# Antibody mutations on the sheet face of ribosomal protein bS6

The surface this antibody covers is a set of beta strands with an adjoining loop, where methionines, leucines and aromatic rings lie among charged side chains. It belongs to small ribosomal subunit protein bS6 from Dictyoglomus turgidum.

Target sequence: MRKYEIMCLISPELSEEDFKTLYEGIQQDIQNLGGEVQNVDVWGKRTLAYPVKKFTEGYYVVMNFLFPQTQLPEFERRLKLREKLLRYMITLLEKEE

Starting antibody variable domains: VH: EVQLVESGGGLVQPGGSLRLSCAASGFTSRYYIMNWVRQAPGKGLEWVGQILFKLNDYTTHYAESVKGRFTISRDDSKNSLYLQMNSLKTEDTAVYYCARLDLSSKYFPFYWGQGTTVTVSS VL: DIVMTQTPLSLSVTPGQPASISCKSSQSLVDSLGVNRLNWVLQKPGQSPQRLIYEASKRDSGVPDRFSGSGSGTDFTLKISRVEAEDVGVYYCMQMLDGWTFGQGTKLEIK

In silico complex, binder last:
Amino acid sequence: MRKYEIMCLISPELSEEDFKTLYEGIQQDIQNLGGEVQNVDVWGKRTLAYPVKKFTEGYYVVMNFLFPQTQLPEFERRLKLREKLLRYMITLLEKEE
Amino acid sequence: EVQLVESGGGLVQPGGSLRLSCAASGFTSRYYIMNWVRQAPGKGLEWVGQILFKLNDYTTHYAESVKGRFTISRDDSKNSLYLQMNSLKTEDTAVYYCARLDLSSKYFPFYWGQGTTVTVSS
Amino acid sequence: DIVMTQTPLSLSVTPGQPASISCKSSQSLVDSLGVNRLNWVLQKPGQSPQRLIYEASKRDSGVPDRFSGSGSGTDFTLKISRVEAEDVGVYYCMQMLDGWTFGQGTKLEIK
Repeated sequence: MRKYEIMCLISPELSEEDFKTLYEGIQQDIQNLGGEVQNVDVWGKRTLAYPVKKFTEGYYVVMNFLFPQTQLPEFERRLKLREKLLRYMITLLEKEE
Repeated sequence: EVQLVESGGGLVQPGGSLRLSCAASGFTSRYYIMNWVRQAPGKGLEWVGQILFKLNDYTTHYAESVKGRFTISRDDSKNSLYLQMNSLKTEDTAVYYCARLDLSSKYFPFYWGQGTTVTVSS
Repeated sequence: DIVMTQTPLSLSVTPGQPASISCKSSQSLVDSLGVNRLNWVLQKPGQSPQRLIYEASKRDSGVPDRFSGSGSGTDFTLKISRVEAEDVGVYYCMQMLDGWTFGQGTKLEIK
């Protein structure tokens, strides 16, 4: 098990309730694949940069989790099926975080 | 405690180059937006530019007064941000601040460093 | 570029009295989410800047409630209900919609 962090950019078209349903579904996938969610940091809807950038607006959530490295391909396969998950970034964390 | 420490300032002749650094401590988040802001002696604040985080491809934007001469970069593995300044002019004389916008909170915490002084004179 | 115009540029206030600073932008600061991308920043003598107000009207953490921001679109106001000695410094409005642009600054002094 290693420590990971995922940052998600989720479609601004979703309601607050549907946004919550989506990121809770990602948490469930982490658990079902043998991981453990340690922290969920919900940023909410943001406008980050100049309006011509594709990913300058949307819902953001960051999750820290413990996860078996061998299951990462399956986790990413499930993430890619989520149409309203516009972009994500998974980072292997240094120990102590 | 979040700290931002700028360094690399000094005296340089017009046309010269200088590289500023901003060392971040007290956090390891890679989800901050970094800005450079300067203040000429006795003058107001002037934005220099910004660099976004990795999810936005580290996209950079610059004030027109520095575009083409200054380059912002970052190294998240070292919690460090850089400002490469080329073709320096006397008008670039200022205290340079790094400023971090933290998007992890509904309050968008906004941290400023203490600044480093750049003097461009002949 | 978005131009920010502050008035007045200098303000001398008796302690305990109110103060008001106006900021006007050359174009609307309302973003695609309906949020005013306007901050108020204070630079105290010998210090780096610090934010007081974000999104035009929201106080930053630890900012006393005697500070209030108002306005929308292109016209914004910072009010201090009762000026104290610690409030001296230079106040800037700044837009965050398209890059950053600061107003000229308003120097607040105690009379």

Every statement about binding rests on a computed assessment of a modelled interface, so neither structures nor outcomes are measured. H: and L: mark heavy and light chain residues, and target residues have no prefix. Numbering is sequential along each chain. Each design is built on, and compared with, the best so far, called the working design.

## H:lysine 54 to methionine and H:serine 104 to glycine

Computed binding goes down sharply. In the starting design, H:Lys54 in CDR-H2 rests against Met89, and H:Ser104 in CDR-H3 against Trp43. The mutant cannot be placed reliably on the target, so neither its contacts nor each mutation's share of the loss is known.

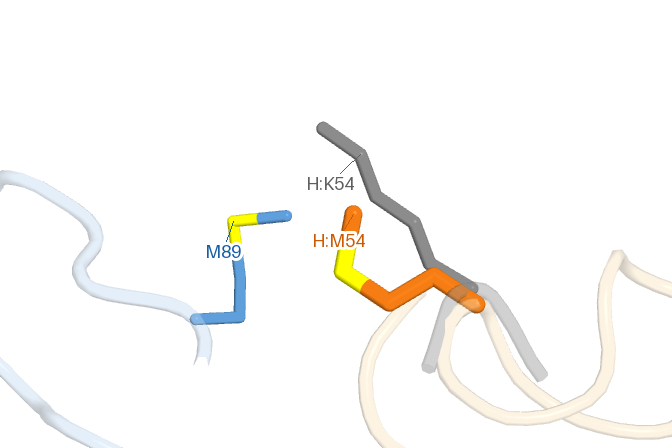
H:lysine 54 to methionine beside Met89, with the old side chain gray, the new one orange and the target blue. These views use one predicted model apiece and draw its polar contacts as dashes; a bond that most other predictions lack is treated as absent in the text.

## H:lysine 54 to glutamate and L:serine 32 to asparagine

This pair is expected to reduce affinity. It reverses a charge beside Met89 and enlarges the CDR-L1 residue that hydrogen bonds to Glu57. Either could be responsible, and no dependable model of the complex emerges.

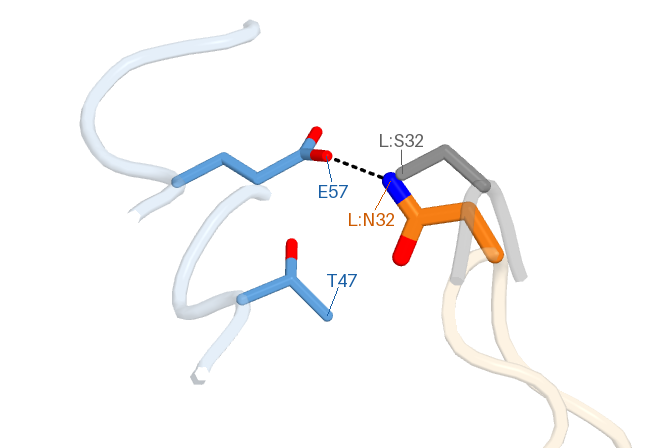
L:serine 32 to asparagine near Thr47 and Glu57.

## H:tyrosine 31 to methionine

Predicted affinity falls. H:Tyr31 in CDR-H1 hydrogen bonds to Glu5 and nestles among Met7, Trp43, Val62 and Met89. Methionine retains only Met7 and Met89, while the H:Arg30 salt bridge to Glu5 and the H:Ser104 contact with Trp43 also disappear. A broad ring with a polar tip seems suited to this hydrophobic patch and its acidic edge.

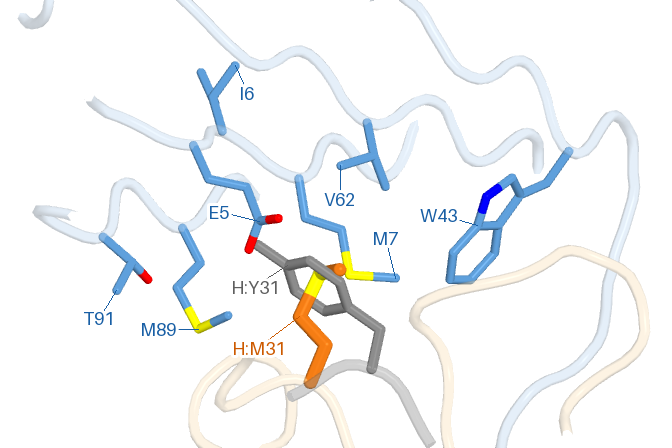
H:tyrosine 31 to methionine among Glu5, Met7, Trp43, Val62 and Met89.

## H:serine 104 to histidine and H:serine 105 to tryptophan

Together, these mutations lower computed binding. Histidine meets Trp43 as serine does, and the tryptophan finds no lasting partner where H:Ser105 grazes Arg46. Elsewhere, L:Asp31 gains packing against Thr47. These contacts do not explain the decline.

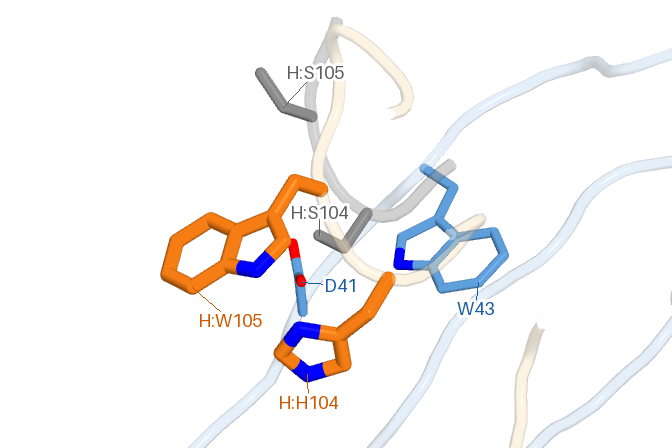
H:serine 104 to histidine and H:serine 105 to tryptophan, with Asp41 and Trp43.

## H:glutamine 50 to glutamate and H:lysine 106 to tyrosine

Expected affinity is about unchanged. H:Gln50 brushes Tyr50, and glutamate brushes Ala49 as well. The new tyrosine just reaches Arg46, whereas H:Lys106 has no stable partner. H:Leu55 picks up Met89, but H:Ser104 loses Trp43. Both mutated positions appear peripheral, and neither mutation is kept.

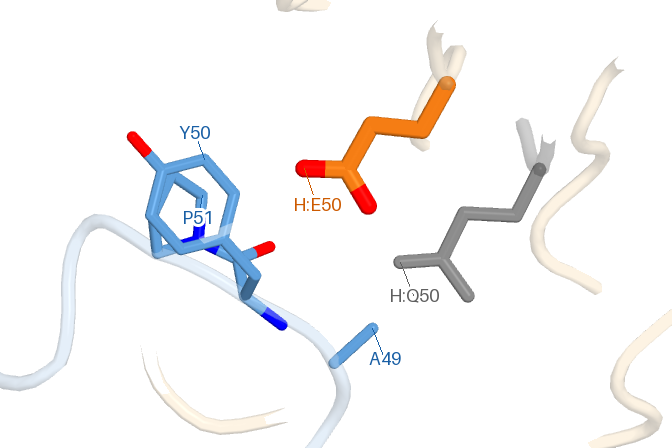
H:glutamine 50 to glutamate beside Ala49, Tyr50 and Pro51.

## H:leucine 103 to phenylalanine

A large drop in computed binding follows. H:Leu103 in CDR-H3 sits against Trp43 and Leu48. Phenylalanine is also hydrophobic, so its larger, flat ring may simply fit poorly, although the mutant's placement is too uncertain to confirm this.

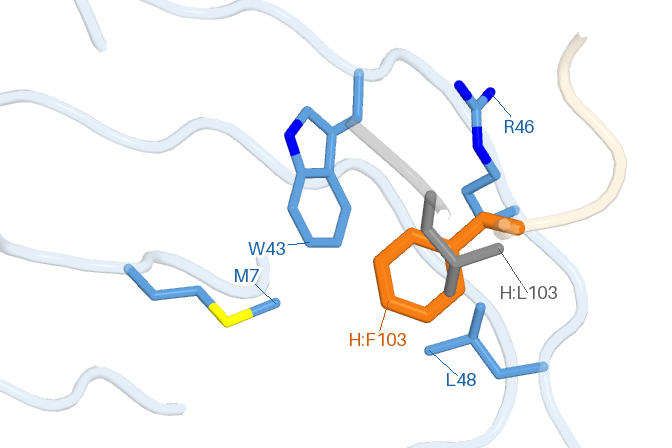
H:leucine 103 to phenylalanine, overlaid on the working design's pose near Trp43 and Leu48.

## L:aspartate 31 to tyrosine

The mutation is expected to reduce affinity. L:Asp31 in CDR-L1 hydrogen bonds to Thr47, a bond that the much longer tyrosine probably cannot reproduce. Its new contacts cannot be assigned with confidence.

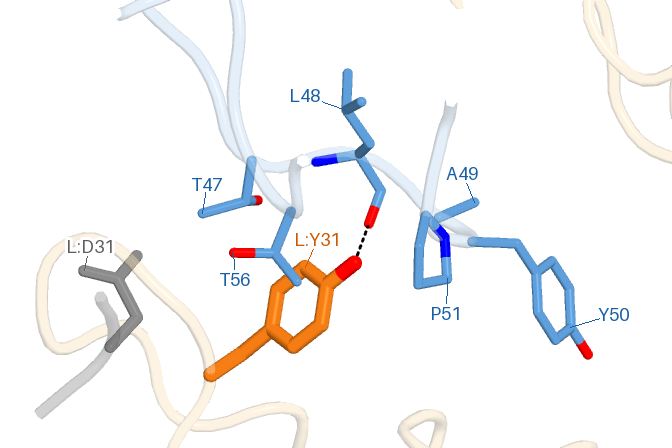
L:aspartate 31 to tyrosine near Thr47, Leu48, Ala49 and Tyr50.

## H:serine 104 to isoleucine and H:phenylalanine 108 to valine

Computed binding goes down. The original CDR-H3 residues lie against Trp43 and Arg46, respectively. Both replacements branch near the backbone and might alter the loop's shape, but there is no trustworthy structure, and this design cannot separate their effects.

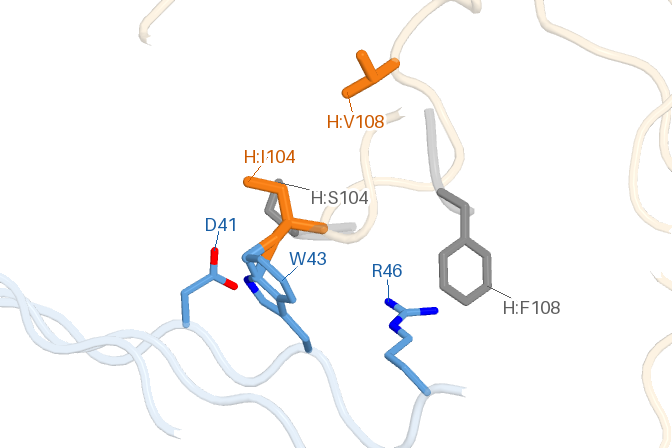
H:serine 104 to isoleucine and H:phenylalanine 108 to valine, with Asp41, Trp43 and Arg46.

## H:leucine 103 to glutamine

Predicted affinity falls steeply, and the model settles on no reliable arrangement. Glutamine brings a polar amide to the position that touches Trp43 and Leu48. Taken with the phenylalanine result, this suggests that the site needs both leucine's hydrophobicity and its shape.

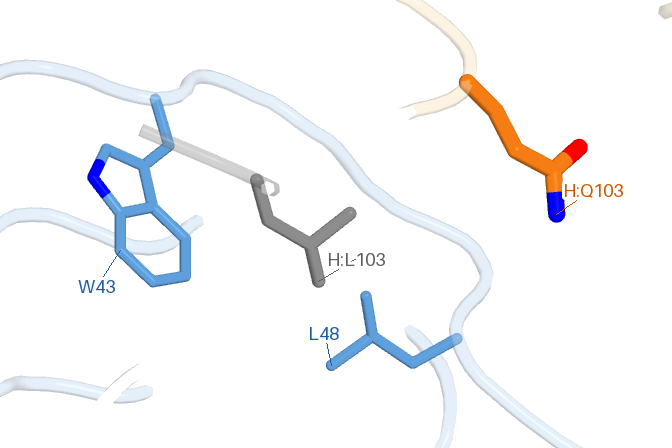
H:leucine 103 to glutamine, overlaid on the working design's pose beside Trp43 and Leu48.

## H:leucine 55 to phenylalanine

This mutation is expected to enhance affinity. H:Leu55 in CDR-H2 contacts Met7, Tyr60, Arg87 and Tyr88, with a backbone hydrogen bond to Arg87. Phenylalanine preserves all of these and adds Leu9 and Met89. Fuller coverage of the strands apparently outweighs a lost hydrogen bond from L:Arg37 to the Thr47 backbone. This replaces the start as the working design.

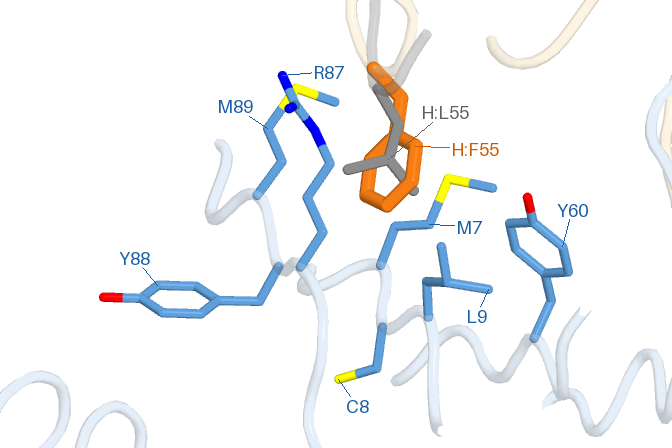
H:leucine 55 to phenylalanine among Met7, Leu9, Tyr60, Arg87, Tyr88 and Met89.

## H:phenylalanine 108 to valine

Computed binding holds about level. The ring leans on Arg46, whereas valine hardly reaches it, so that packing seems to contribute little here. The working design stays as it is.

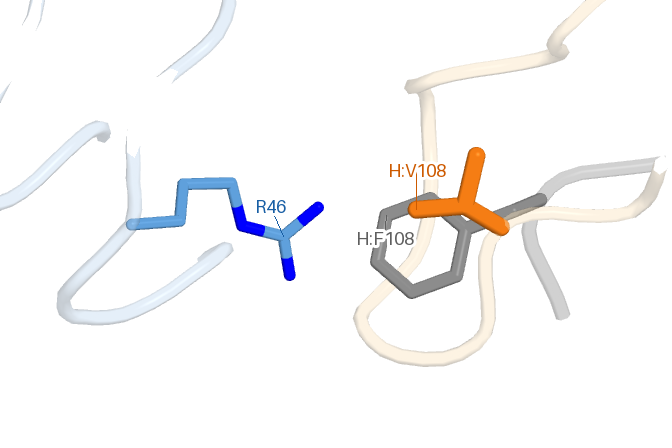
H:phenylalanine 108 to valine beside Arg46.

## H:serine 104 to lysine

Little change in affinity is predicted. H:Ser104 only skims Trp43 in the working design, while lysine lies against it and makes a backbone hydrogen bond to Arg46. Extra contacts need not bring a net gain, and the mutation is not retained.

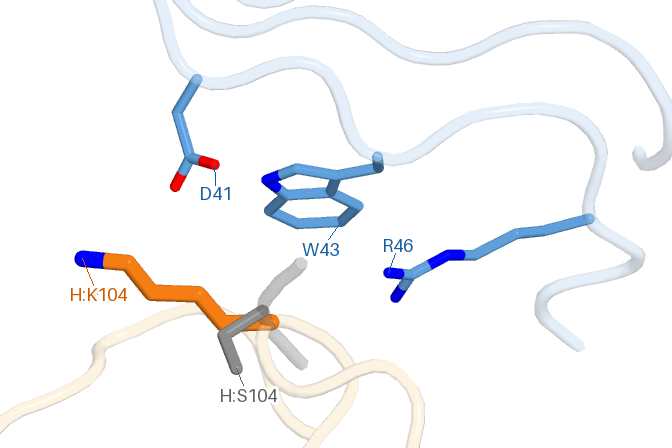
H:serine 104 to lysine near Asp41, Trp43 and Arg46.

## H:leucine 52 to glutamine and H:phenylalanine 108 to valine

Computed binding goes up. H:Leu52 in CDR-H2 has no consistent contact in the working design, but glutamine settles against Val52 in the target loop. Valine again loosens the contact with Arg46. Since that mutation alone is about neutral, the glutamine probably supplies the gain, though the two may cooperate. Both are carried forward.

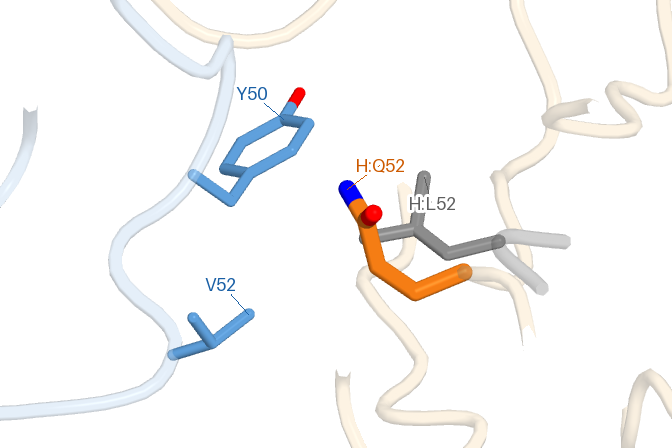
H:leucine 52 to glutamine beside Tyr50 and Val52.

## H:tyrosine 31 to alanine

Affinity is expected to be greatly reduced. Alanine keeps Trp43 but gives up Met7, Val62 and the hydrogen bond to Glu5. A new contact between H:Phe53 and Leu48 does not compensate. As with methionine, the likely cost is the missing ring and hydroxyl.

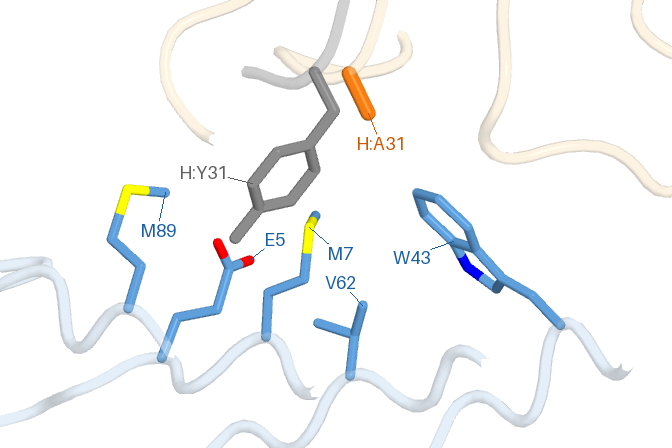
H:tyrosine 31 to alanine among Glu5, Met7, Trp43 and Val62.

## H:phenylalanine 55 to isoleucine and L:aspartate 98 to valine

This design sends computed binding far down. Isoleucine loses Leu9 and Tyr60, gains Cys8 and keeps the ring's other contacts. In CDR-L3, L:Asp98 lightly touches Tyr50, and valine also grazes Ala49. Elsewhere, H:Phe53 gains Tyr60 and H:Ser104 gains Trp43. Losing the ring is a plausible cause, but removing the light chain charge could also matter.

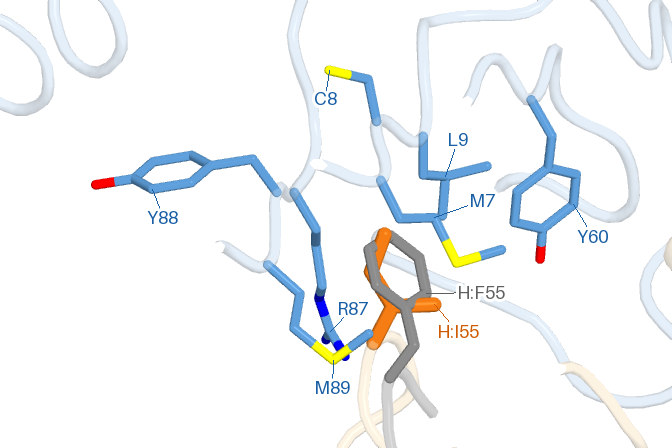
H:phenylalanine 55 to isoleucine among Met7, Cys8, Leu9, Tyr60 and Arg87.

## H:asparagine 56 to phenylalanine

Predicted affinity rises. H:Asn56 in CDR-H2 touches Val52, while phenylalanine instead spans Leu48, Thr56 and Tyr60, and H:Ser104 closes onto Trp43. The ring probably buries more nonpolar surface where the loop meets the strands. The mutation joins the working design.

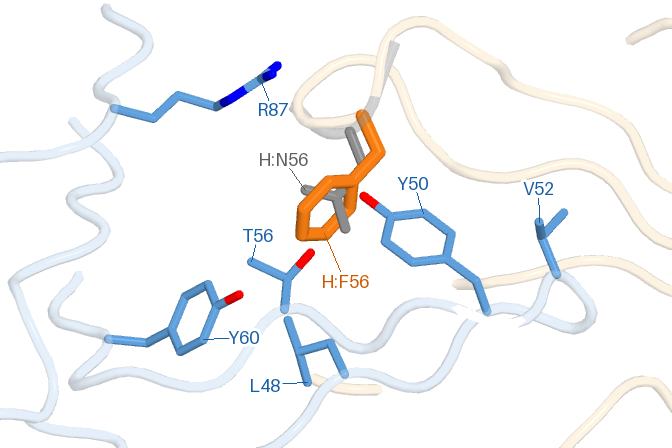
H:asparagine 56 to phenylalanine among Leu48, Val52, Thr56 and Tyr60.

## The resulting design and the target's preferences

The best design combines H:leucine 52 to glutamine, H:leucine 55 to phenylalanine, H:asparagine 56 to phenylalanine and H:phenylalanine 108 to valine. Its computed binding is far above the start's, and its interface is modelled with confidence.

Final sequence: VH: EVQLVESGGGLVQPGGSLRLSCAASGFTSRYYIMNWVRQAPGKGLEWVGQIQFKFFDYTTHYAESVKGRFTISRDDSKNSLYLQMNSLKTEDTAVYYCARLDLSSKYVPFYWGQGTTVTVSS VL: DIVMTQTPLSLSVTPGQPASISCKSSQSLVDSLGVNRLNWVLQKPGQSPQRLIYEASKRDSGVPDRFSGSGSGTDFTLKISRVEAEDVGVYYCMQMLDGWTFGQGTKLEIK

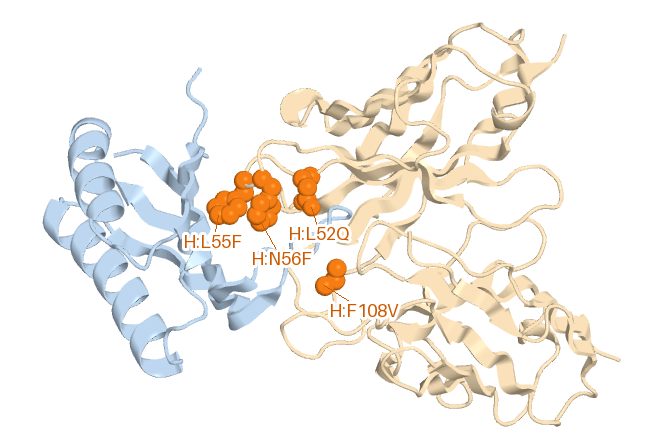
The final complex, with the target pale blue, the antibody pale orange and the mutated side chains as orange spheres.

The predictions favor aromatic side chains over the target's hydrophobic strands. H:Tyr31 covers Met7, Trp43 and Val62 while hydrogen bonding to Glu5, H:Phe55 reaches Leu9 and Met89, and H:Phe56 lies against Leu48 and Tyr60. H:Leu103 is preferred to both the bulkier and the polar replacement, and glutamine appears useful at H:52. Lysine at H:104 and valine at H:108 are each tolerated.

Polar contacts surround this core: salt bridges from H:Arg30 to Glu5 and H:Asp57 to Arg87, neither tested by mutation, and light chain hydrogen bonds to Thr47 and Glu57. The predictions argue against removing the ring of H:Tyr31, replacing H:Leu103 or putting tyrosine at L:31. They also lean toward keeping H:Lys54 and L:Ser32, although that evidence comes only from paired mutations.